Interviewer: Which surface of the target does this antibody Fv cover?

Designer: A patch of loops and short strands, rich in charged and polar side chains, on the autoproteolytic subunit of translesion error-prone DNA polymerase V from Xanthomonadaceae. Every structure and binding outcome here is predicted, not measured.

Interviewer: The target sequence is: MNMRVACGFPSPAEDFQSGPMSLTDLVVRNPTATFYATAEGESMEGFDIHDGDTLVLDRSIDAQDGDICLVVWDGGLLVKQLYARQGTVRLLSGHPDHPPIELGDGEELHVWGVVTWSFRKHFKRKA

The starting antibody is: VH: EVQLQQSGAELVKPGASVKLSCTASGFKSPLSHVHWVKQRPEQGLEWIGRIDTIFGDTRYDPKFQGKATITADTSSNSAYLQVSSLTSEDTAVYYCARRPQVLSALDYWGQGTSVTVSS VL: DIQMTQTTSSLSASLGDRVTISCRASQDIGDYLNWYQQKPDGTVKLLIYYASDLYSGVPSRFSGSGSGTDYSLTISNLEQEDVATYFCQQTYSKIFTFGGGTKLEIK

A model of the two together, with the target as the first chain:
């Protein structure tokens, strides 16, 4: 079931052509390479990724400049945007209060996976 | 010295398989992505595929799916290319190359391995 | 499947010349384009990545330009060691592809 929701006034559901739609079909392109993680912290809010968001990771994508990635850095896992231009490598948060992490000469970053989607739960009451 | 050392030239018969090796030395960290590239005589470069040597994930150009198999051995810092069911179309020089995970480019290349398929 | 076209398969130039090698992609590749040099002995080296970023150790007489579907490698002040075949490569898609190559000779 595909539905488009316009900004402003929502249209009645019967005005849309209905059909089955699975969230898995939307976000999973390679099941053996697709993983999920929960975002922690506020450092990626500049890219509209917030604490508690569910991230979809695709390990079949080779990371490039501009991609948002789950990276292995200093013994931990971070979600950062990769900057790799003009001989410079930085890990960006997109948030003004979180300065870029600069990679020094000879340091090599390991990218665990590329973030393709994020999902945020808006219903906050407990069931 | 930083280098990717490839195995020596191969002369093989049609229908056989060949396994080529690529061993890294002198790099500050283990190989992560190793790519394989084919060049037929007096032809251009063809990308075959690559392996993430840490996780074992592979990807191939569809033209080589089933023809080429890329593997790795992290303990020896090596990657391998097996080419099966050899024909004259497989006569080529085969290069391995490294892709650092922070660049979308192949920054170090091996010397190439010549494979000749003859009856 | 993204095709990369280098229309000129070979060219000749004199020492000190400025030469330009063209590369066209079958679709917009967002500057995810590299240039490689293959010497006559088979040695392959990276020259340019991300369309215009000069790789470490590459002489500044090499430069890359272009965007979208049309890209160029320029060699200024041509030297004898620049005798080689030059390949473009896109990395925009999961399947990397090379151009057909442009062989440069010194007359």
């Amino acid at each position: 079931m595909n539905m488009r929701v316009a900004c402003g006034f929502p249209s009645p559901a019967e005005d849309f052509q209905s059909g089955p739609m699975s969230l898995t079909d939307l976000v999973v392109r390679n099941p053996t390479a697709t993983f999920y993680a929960t975002a922690e912290g506020e450092s990626m809010e500049g890219f509209d990724i917030h604490d508690g968001d569910t991230l979809v990771l695709d390990r079949s994508i080779d990371a490039q400049d501009g991609d948002i990635c789950l990276v292995v850095w200093d013994g931990g896992l971070l979600v950062k945007q990769l900057y790799a231009r003009q001989g410079t490598v930085r890990l960006l948060s997109g948030h003004p209060d979180h300065p870029p992490i600069e990679l020094g000469d000879g340091e090599e970053l390991h990218v665990w996976g590329v973030v393709t989607w994020s999902f945020r739960k808006h219903f906050k009451r407990k069931a | 010295e930083v280098q990717l050392q490839q195995s020596g030239a191969e002369l093989v018969k049609p229908g056989a398989s060949v396994k080529l090796s690529c061993t890294a030395s002198g790099f500050k960290s283990p190989l992560s992505h190793v790519h394989w590239v084919k060049q037929r005589p007096e032809q251009g470069l063809e990308w075959i595929g690559r392996i993430d040597t840490i996780f074992g994930d592979t990807r191939y150009d569809p033209k080589f799916q089933g023809k080429a198999t890329i593997t790795a051995d992290t303990s020896s810092n090596s990657a391998y290319l097996q080419v099966s069911s050899l024909t004259s179309e497989d006569t080529a020089v085969y290069y391995c190359a490294r892709r650092p995970q922070v660049l979308s480019a192949l920054d170090y290349w091996g010397q190439g391995t010549s494979v000749t398929v003859s009856s | 499947d993204i095709q990369m076209t280098q229309t000129t398969s070979s060219l000749s130039a004199s020492l000190g010349d400025r030469v330009t090698i063209s590369c066209r992609a079958s679709q917009d590749i967002g500057d995810y384009l590299n240039w490689y040099q293959q010497k006559p002995d088979g040695t392959v080296k990276l020259l340019i990545y991300y369309a215009s970023d000069l790789y470490s150790g590459v002489p500044s007489r090499f430069s890359g330009s272009g965007s979208g579907t049309d890209y160029s490698l320029t060699i200024s002040n041509l030297e004898q060691e620049d005798v080689a075949t030059y390949f473009c490569q896109q990395t925009y898609s999961k399947i990397f592809t090379f151009g057909g190559g442009t062989k440069l000779e010194i007359k």

Numbering runs sequentially along each chain, and each variant builds on the running best, initially this antibody. What does heavy-chain F55N/D57I/R99N do?

Designer: Phe55 packs against the target's Arg59 and Trp112, Asp57 pairs with that arginine, and Arg99 contacts target Asp62 and Ala63. The predicted effect is negative. No reliable pose emerges, so no single mutation can be blamed.

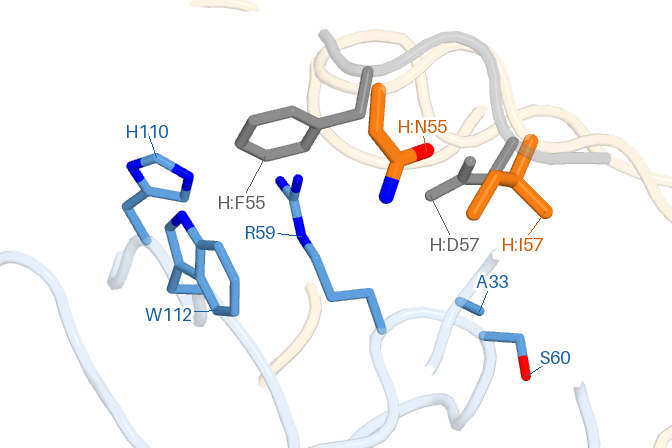
Heavy-chain F55N/D57I near target Arg59, Ser60 and Trp112, with old side chains gray, new ones orange and target residues blue. The close-ups each come from a single predicted structure, whose polar contacts are dashed; some don't hold up in repeat predictions, and the text doesn't count them.

Interviewer: And heavy-chain S104T with light-chain T91R?

Designer: Both original residues hydrogen-bond to target Gln64. The variant is less likely to bind, by the model. Its placement is uncertain; larger side chains may crowd the glutamine.

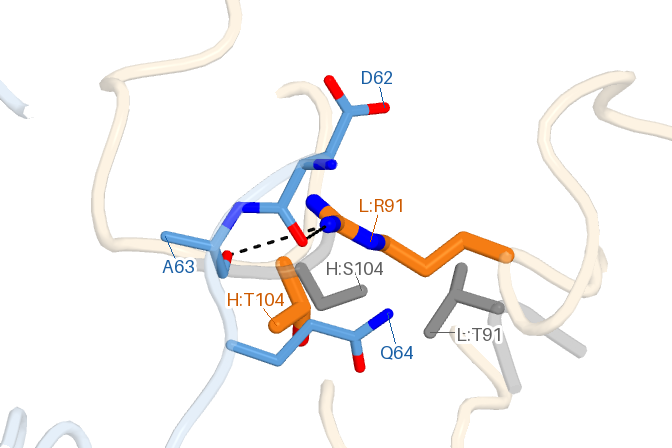
Heavy-chain S104T and light-chain T91R beside target Asp62, Ala63 and Gln64.

Interviewer: What about heavy-chain R50Q/D57E with light-chain D53W?

Designer: The old residues form salt bridges with target Asp62, Arg59 and Arg85, respectively. The combination is computed to be strongly unfavorable. There is no dependable pose, but neutralizing two charged partners is a plausible cause.

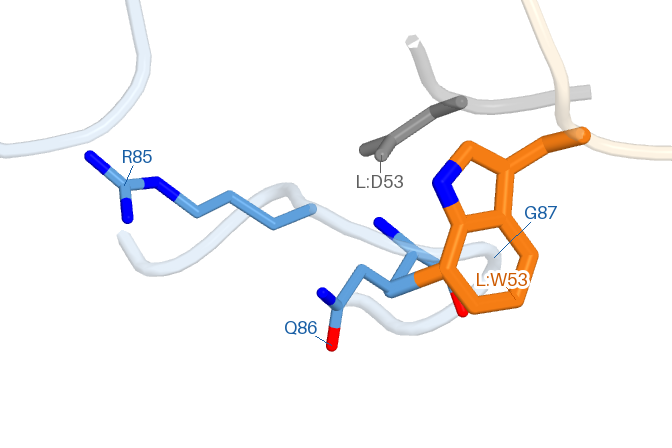
Light-chain D53W near target Arg85, Gln86 and Gly87.

Interviewer: How does heavy-chain S29T/H35Y with light-chain K94Y fare?

Designer: Ser29 grazes target Glu108, His35 grazes target Asp62, and Lys94 hydrogen-bonds to target Ser60. The predicted effect is strongly positive, making this the running best. Thr29 and Tyr35 now hydrogen-bond to those two acids, while Tyr94 only brushes target Arg29. Hydroxyls reaching carboxylates probably help, though no mutation is isolated.

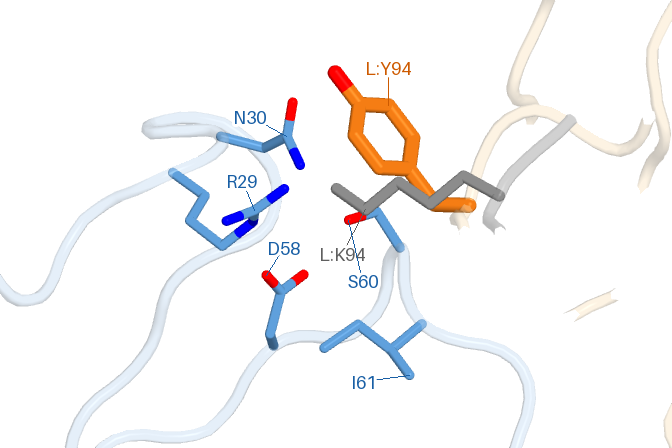
Light-chain K94Y among target Arg29, Asp58, Ser60 and Ile61.

Interviewer: Next, heavy-chain V102I with light-chain Y50D?

Designer: Val102 sits against the target's hydrophobic Leu82, Val89 and Leu109, and Tyr50 against target Arg85. This is predicted to be damaging. Ile102 loses Leu82, while Asp50 still touches Arg85 and adds a backbone hydrogen bond. Isoleucine may fit less well, or the aromatic ring may be missed.

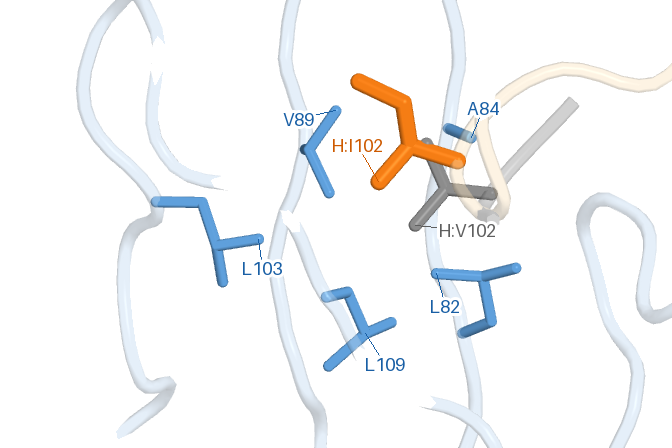
Heavy-chain V102I near target Leu82, Val89 and Leu109.

Interviewer: What happens with just heavy-chain F55N/D57I?

Designer: Phe55 still lies on target Arg59 and Trp112, and Asp57 pairs with that arginine. The variant is more likely to bind, by the model, and becomes the running best. Asn55 makes little contact, but Ile57 packs against target Arg59 and Ser60, and heavy-chain His33 and Tyr35 settle against target Asp62. Packing apparently can replace that salt bridge. The earlier setback may reflect R99N or the different background.

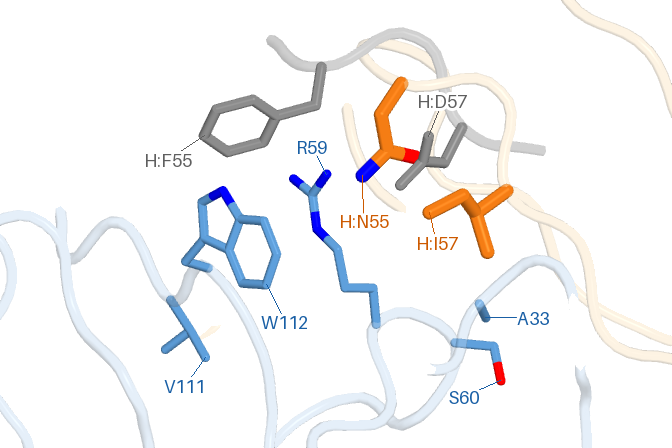
Heavy-chain F55N/D57I beside target Arg59, Ser60 and Trp112.

Interviewer: And heavy-chain I57N with light-chain S52A?

Designer: Ile57 covers target Arg59 and Ser60, while Ser52 scarcely reaches target Arg85. The predicted effect is strongly negative. Asn57 keeps only Ser60, Ala52 has no consistent contact, and light-chain Tyr94 loses a hydrogen bond to Ser60. Lost nonpolar packing on the arginine is a likely contributor.

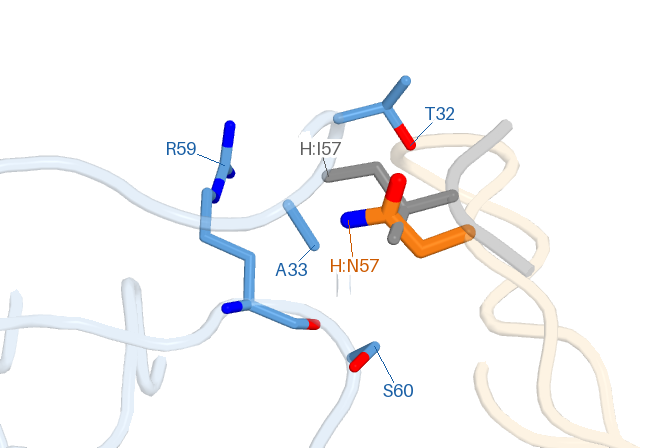
Heavy-chain I57N near target Ala33, Arg59 and Ser60.

Interviewer: What of heavy-chain Y35F/R59W/R99K?

Designer: Tyr35 hydrogen-bonds to target Asp62, the antibody's Arg59 to the target's Ser60 backbone, and Arg99 to its Asp62 and Ala63 backbone. The model makes binding much less likely. No trustworthy pose results, perhaps because several neighboring hydrogen bonds are disturbed together.

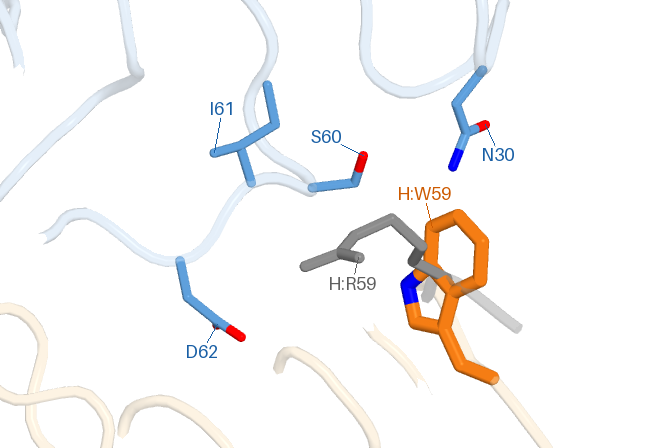
Heavy-chain R59W near target Ser60, Ile61 and Asp62.

Interviewer: How about heavy-chain R99L with light-chain Y50V/Y94R?

Designer: Arg99 holds that same backbone, Tyr50 rests on target Arg85, and Tyr94 contacts target Arg29, Ser60 and Ile61. This is predicted to be tolerated, without gain, so the running best stays. Leu99 packs on target Asp62, Val50 retains Arg85, and Arg94 trades the Ser60 hydrogen bond for a salt bridge to target Asp58. Gains and losses may cancel.

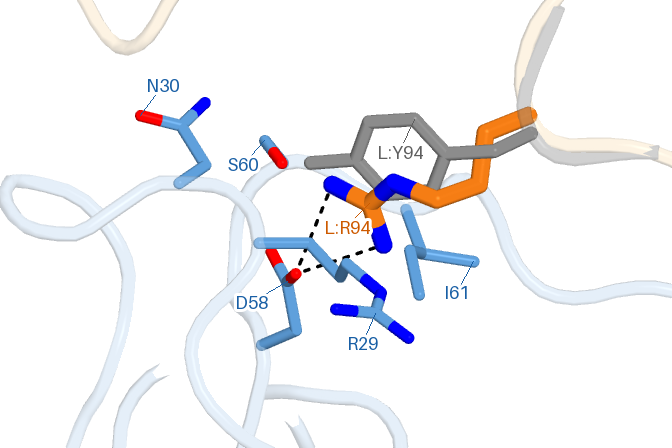
Light-chain Y94R among target Arg29, Asp58, Ser60 and Ile61.

Interviewer: And light-chain Y49L/Y94E?

Designer: Framework Tyr49 hydrogen-bonds to the target's Gln86 and Gly87 backbone, and Tyr94 spans target Arg29, Ser60 and Ile61. The predicted effect is neutral, and neither mutation is kept. Leu49 loses contact and Glu94 keeps only Ile61. Light-chain Tyr50 gains contacts with target Asp65, possibly compensating.

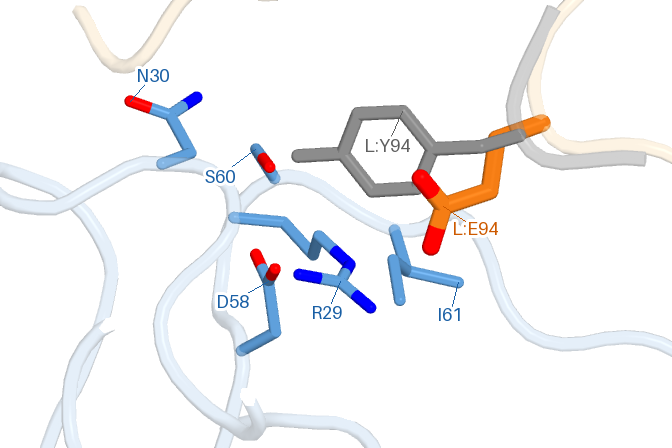
Light-chain Y94E near target Arg29, Ser60 and Ile61.

Interviewer: What does heavy-chain R99Q with light-chain Y50K/D53K do?

Designer: Arg99 contacts target Asp62 and Ala63, Tyr50 packs against target Arg85, and Asp53 forms a salt bridge with it. The change is computed to be highly unfavorable. The pose is unresolved, but two lysines facing an arginine would plausibly repel it.

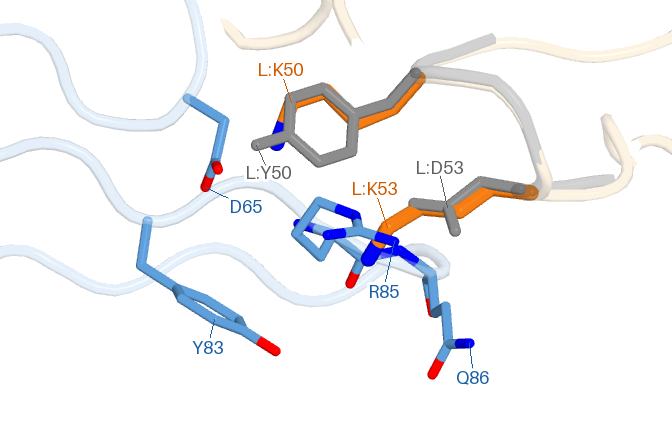
Light-chain Y50K/D53K, laid onto the earlier design's pose, near target Asp65, Arg85 and Gln86.

Interviewer: Then heavy-chain I57V/T58N?

Designer: Ile57 packs against target Arg59 and Ser60, and Thr58's backbone hydrogen-bonds to target Asn30. Binding is less likely, by the model. Asn58 preserves that bond, but Val57 loses the arginine, suggesting it is one carbon too short.

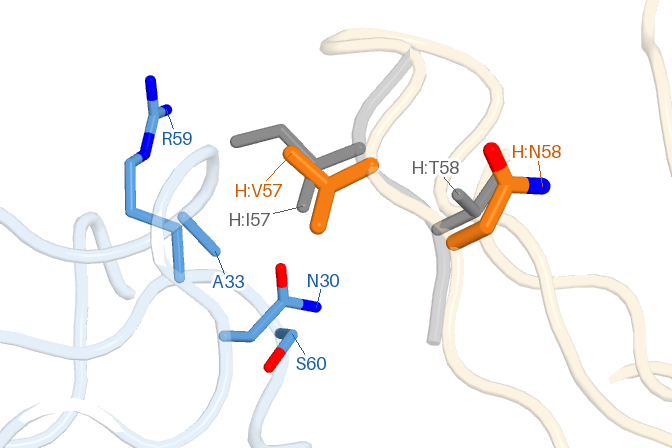
Heavy-chain I57V/T58N near target Asn30, Arg59 and Ser60.

Interviewer: And heavy-chain Y35F/I57V?

Designer: Tyr35 donates a hydrogen bond to target Asp62, and Ile57 lies across target Arg59 and Ser60. The predicted effect is negative. Phe35 keeps its packing without the hydrogen bond, and Val57 again misses the arginine. Both valine variants gain a salt bridge from heavy-chain Arg59 to target Asp62, apparently not enough to compensate.

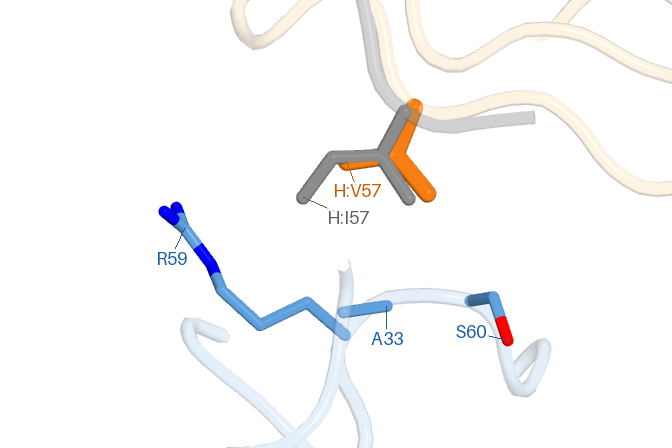
Heavy-chain I57V beside target Ala33, Arg59 and Ser60.

Interviewer: What about light-chain Y32K/D53T?

Designer: Tyr32 contacts target Gln64 and the Asp65 backbone, while Asp53 engages target Arg85 and Gln86. The pair is predicted to be damaging. Lys32 reproduces the tyrosine's contacts, but Thr53 only packs on Gln86, and light-chain Tyr49 loses its hydrogen bonds. That points toward the missing aspartate, without isolating it.

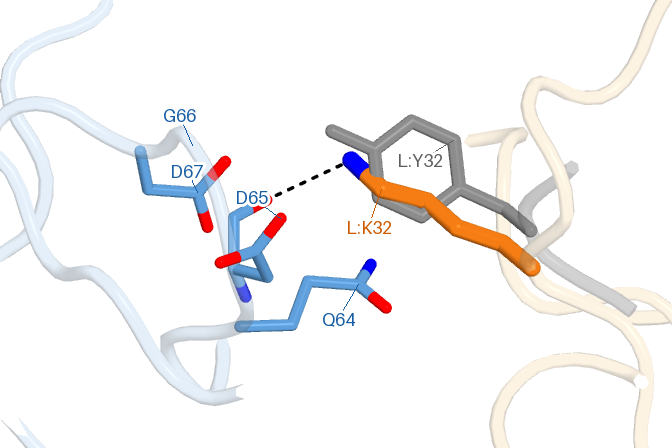
Light-chain Y32K near target Gln64, Asp65 and Asp67.

Interviewer: How does light-chain Y50D/Y94E do?

Designer: Tyr50 leans on target Arg85, and Tyr94 touches target Arg29, Ser60 and Ile61. It is computed to be unfavorable. Glu94 pairs with Arg29 but lies near target Asp58, and Asp50 sits close to target Asp65. Like-charge repulsion may contribute. Y94E was tolerated with another partner, so Y50D is the likelier culprit.

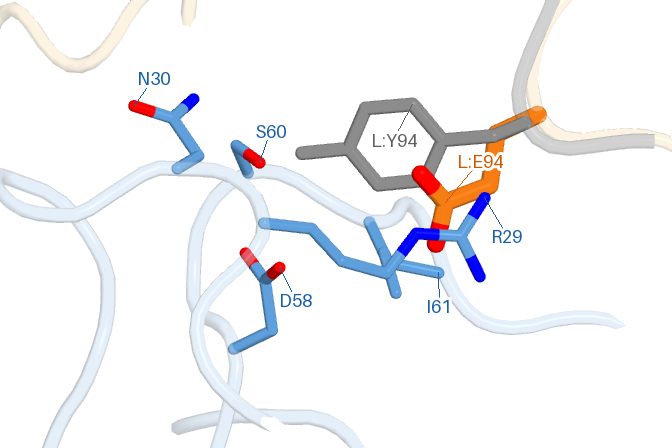
Light-chain Y94E among target Arg29, Asp58 and Ile61.

Interviewer: And heavy-chain N55F/R99Q with light-chain Y94H?

Designer: Asn55 skims target Arg59, Arg99 bonds to the target's Asp62 and Ala63 backbone, and Tyr94 contacts target Arg29, Ser60 and Ile61. The predicted effect is sharply negative. Phe55 regains packing on the arginine, but Gln99 merely rests against Asp62 and His94 only grazes Arg29. Losing contacts at both sites probably outweighs the gain.

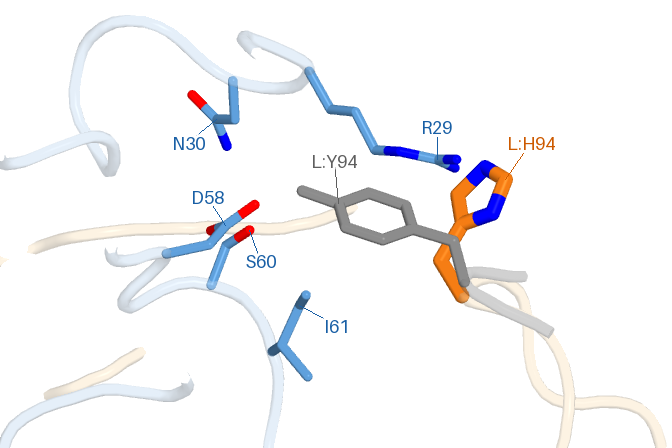
Light-chain Y94H near target Arg29, Ser60 and Ile61.

Interviewer: What does heavy-chain R99L/A105G do?

Designer: Arg99 packs on target Asp62 and bonds to the backbone there and at Ala63; Ala105 has no regular contact. This is predicted to be advantageous and becomes the running best. Leu99 retains only the packing, and Gly105 stays off the target. The contacts don't explain the gain, though leucine and glycine might let the CDR-H3 loop settle differently.

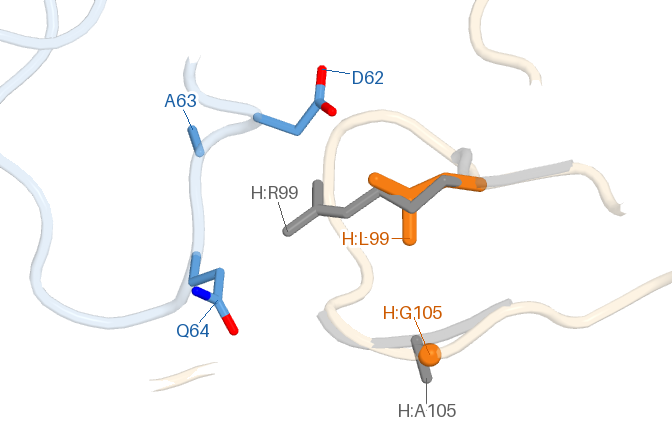
Heavy-chain R99L/A105G near target Asp62, Ala63 and Gln64.

Interviewer: Which design is best overall?

Designer: That one, carrying heavy-chain S29T/H35Y/F55N/D57I/R99L/A105G and light-chain K94Y. By the model, it is much more likely to bind than the start, and its interface is confidently predicted.

Its sequence is: VH: EVQLQQSGAELVKPGASVKLSCTASGFKTPLSHVYWVKQRPEQGLEWIGRIDTINGITRYDPKFQGKATITADTSSNSAYLQVSSLTSEDTAVYYCARLPQVLSGLDYWGQGTSVTVSS VL: DIQMTQTTSSLSASLGDRVTISCRASQDIGDYLNWYQQKPDGTVKLLIYYASDLYSGVPSRFSGSGSGTDYSLTISNLEQEDVATYFCQQTYSYIFTFGGGTKLEIK

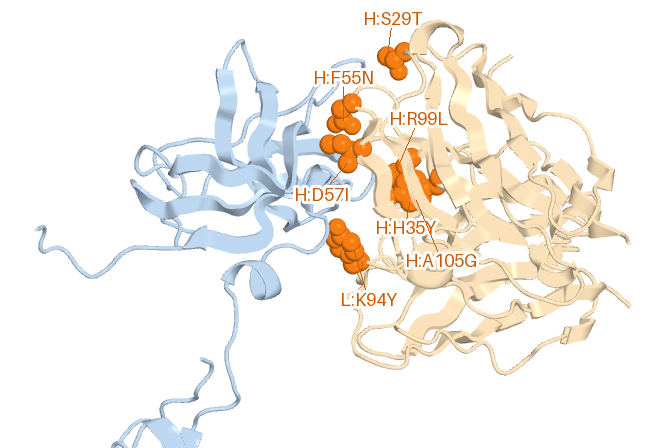
The whole final complex, with the target pale blue, the binder pale orange and side chains differing from the start as orange spheres.

Interviewer: So what does this target want from a binder?

Designer: The predictions favor surrounding target Asp62 with hydrogen-bond donors and a positive charge: heavy-chain His33, Tyr35 and Arg50. Heavy-chain Thr29 supplies a hydroxyl to target Glu108. Nonpolar packing suits heavy-chain Ile57 against target Arg59, Val102 against target Val89 and Leu109, and Leu99, accompanied by Gly105, against Asp62.

Target Gln64 is held by small hydroxyl residues, heavy-chain Ser104 and light-chain Thr91, alongside light-chain Tyr32. Target Arg85 favors an acid at light-chain 53, with tyrosine at 50 also reaching target Asp65. Light-chain 94 looks more permissive, accepting tyrosine, arginine or glutamate in some combinations.

Since mutations always come in groups, the cautions are inferences. The predictions disfavor valine or asparagine at heavy-chain 57, phenylalanine at heavy-chain 35, glutamine, asparagine or lysine at heavy-chain 99, extra bulk around target Gln64, a charge at light-chain 50, and giving up light-chain Asp53.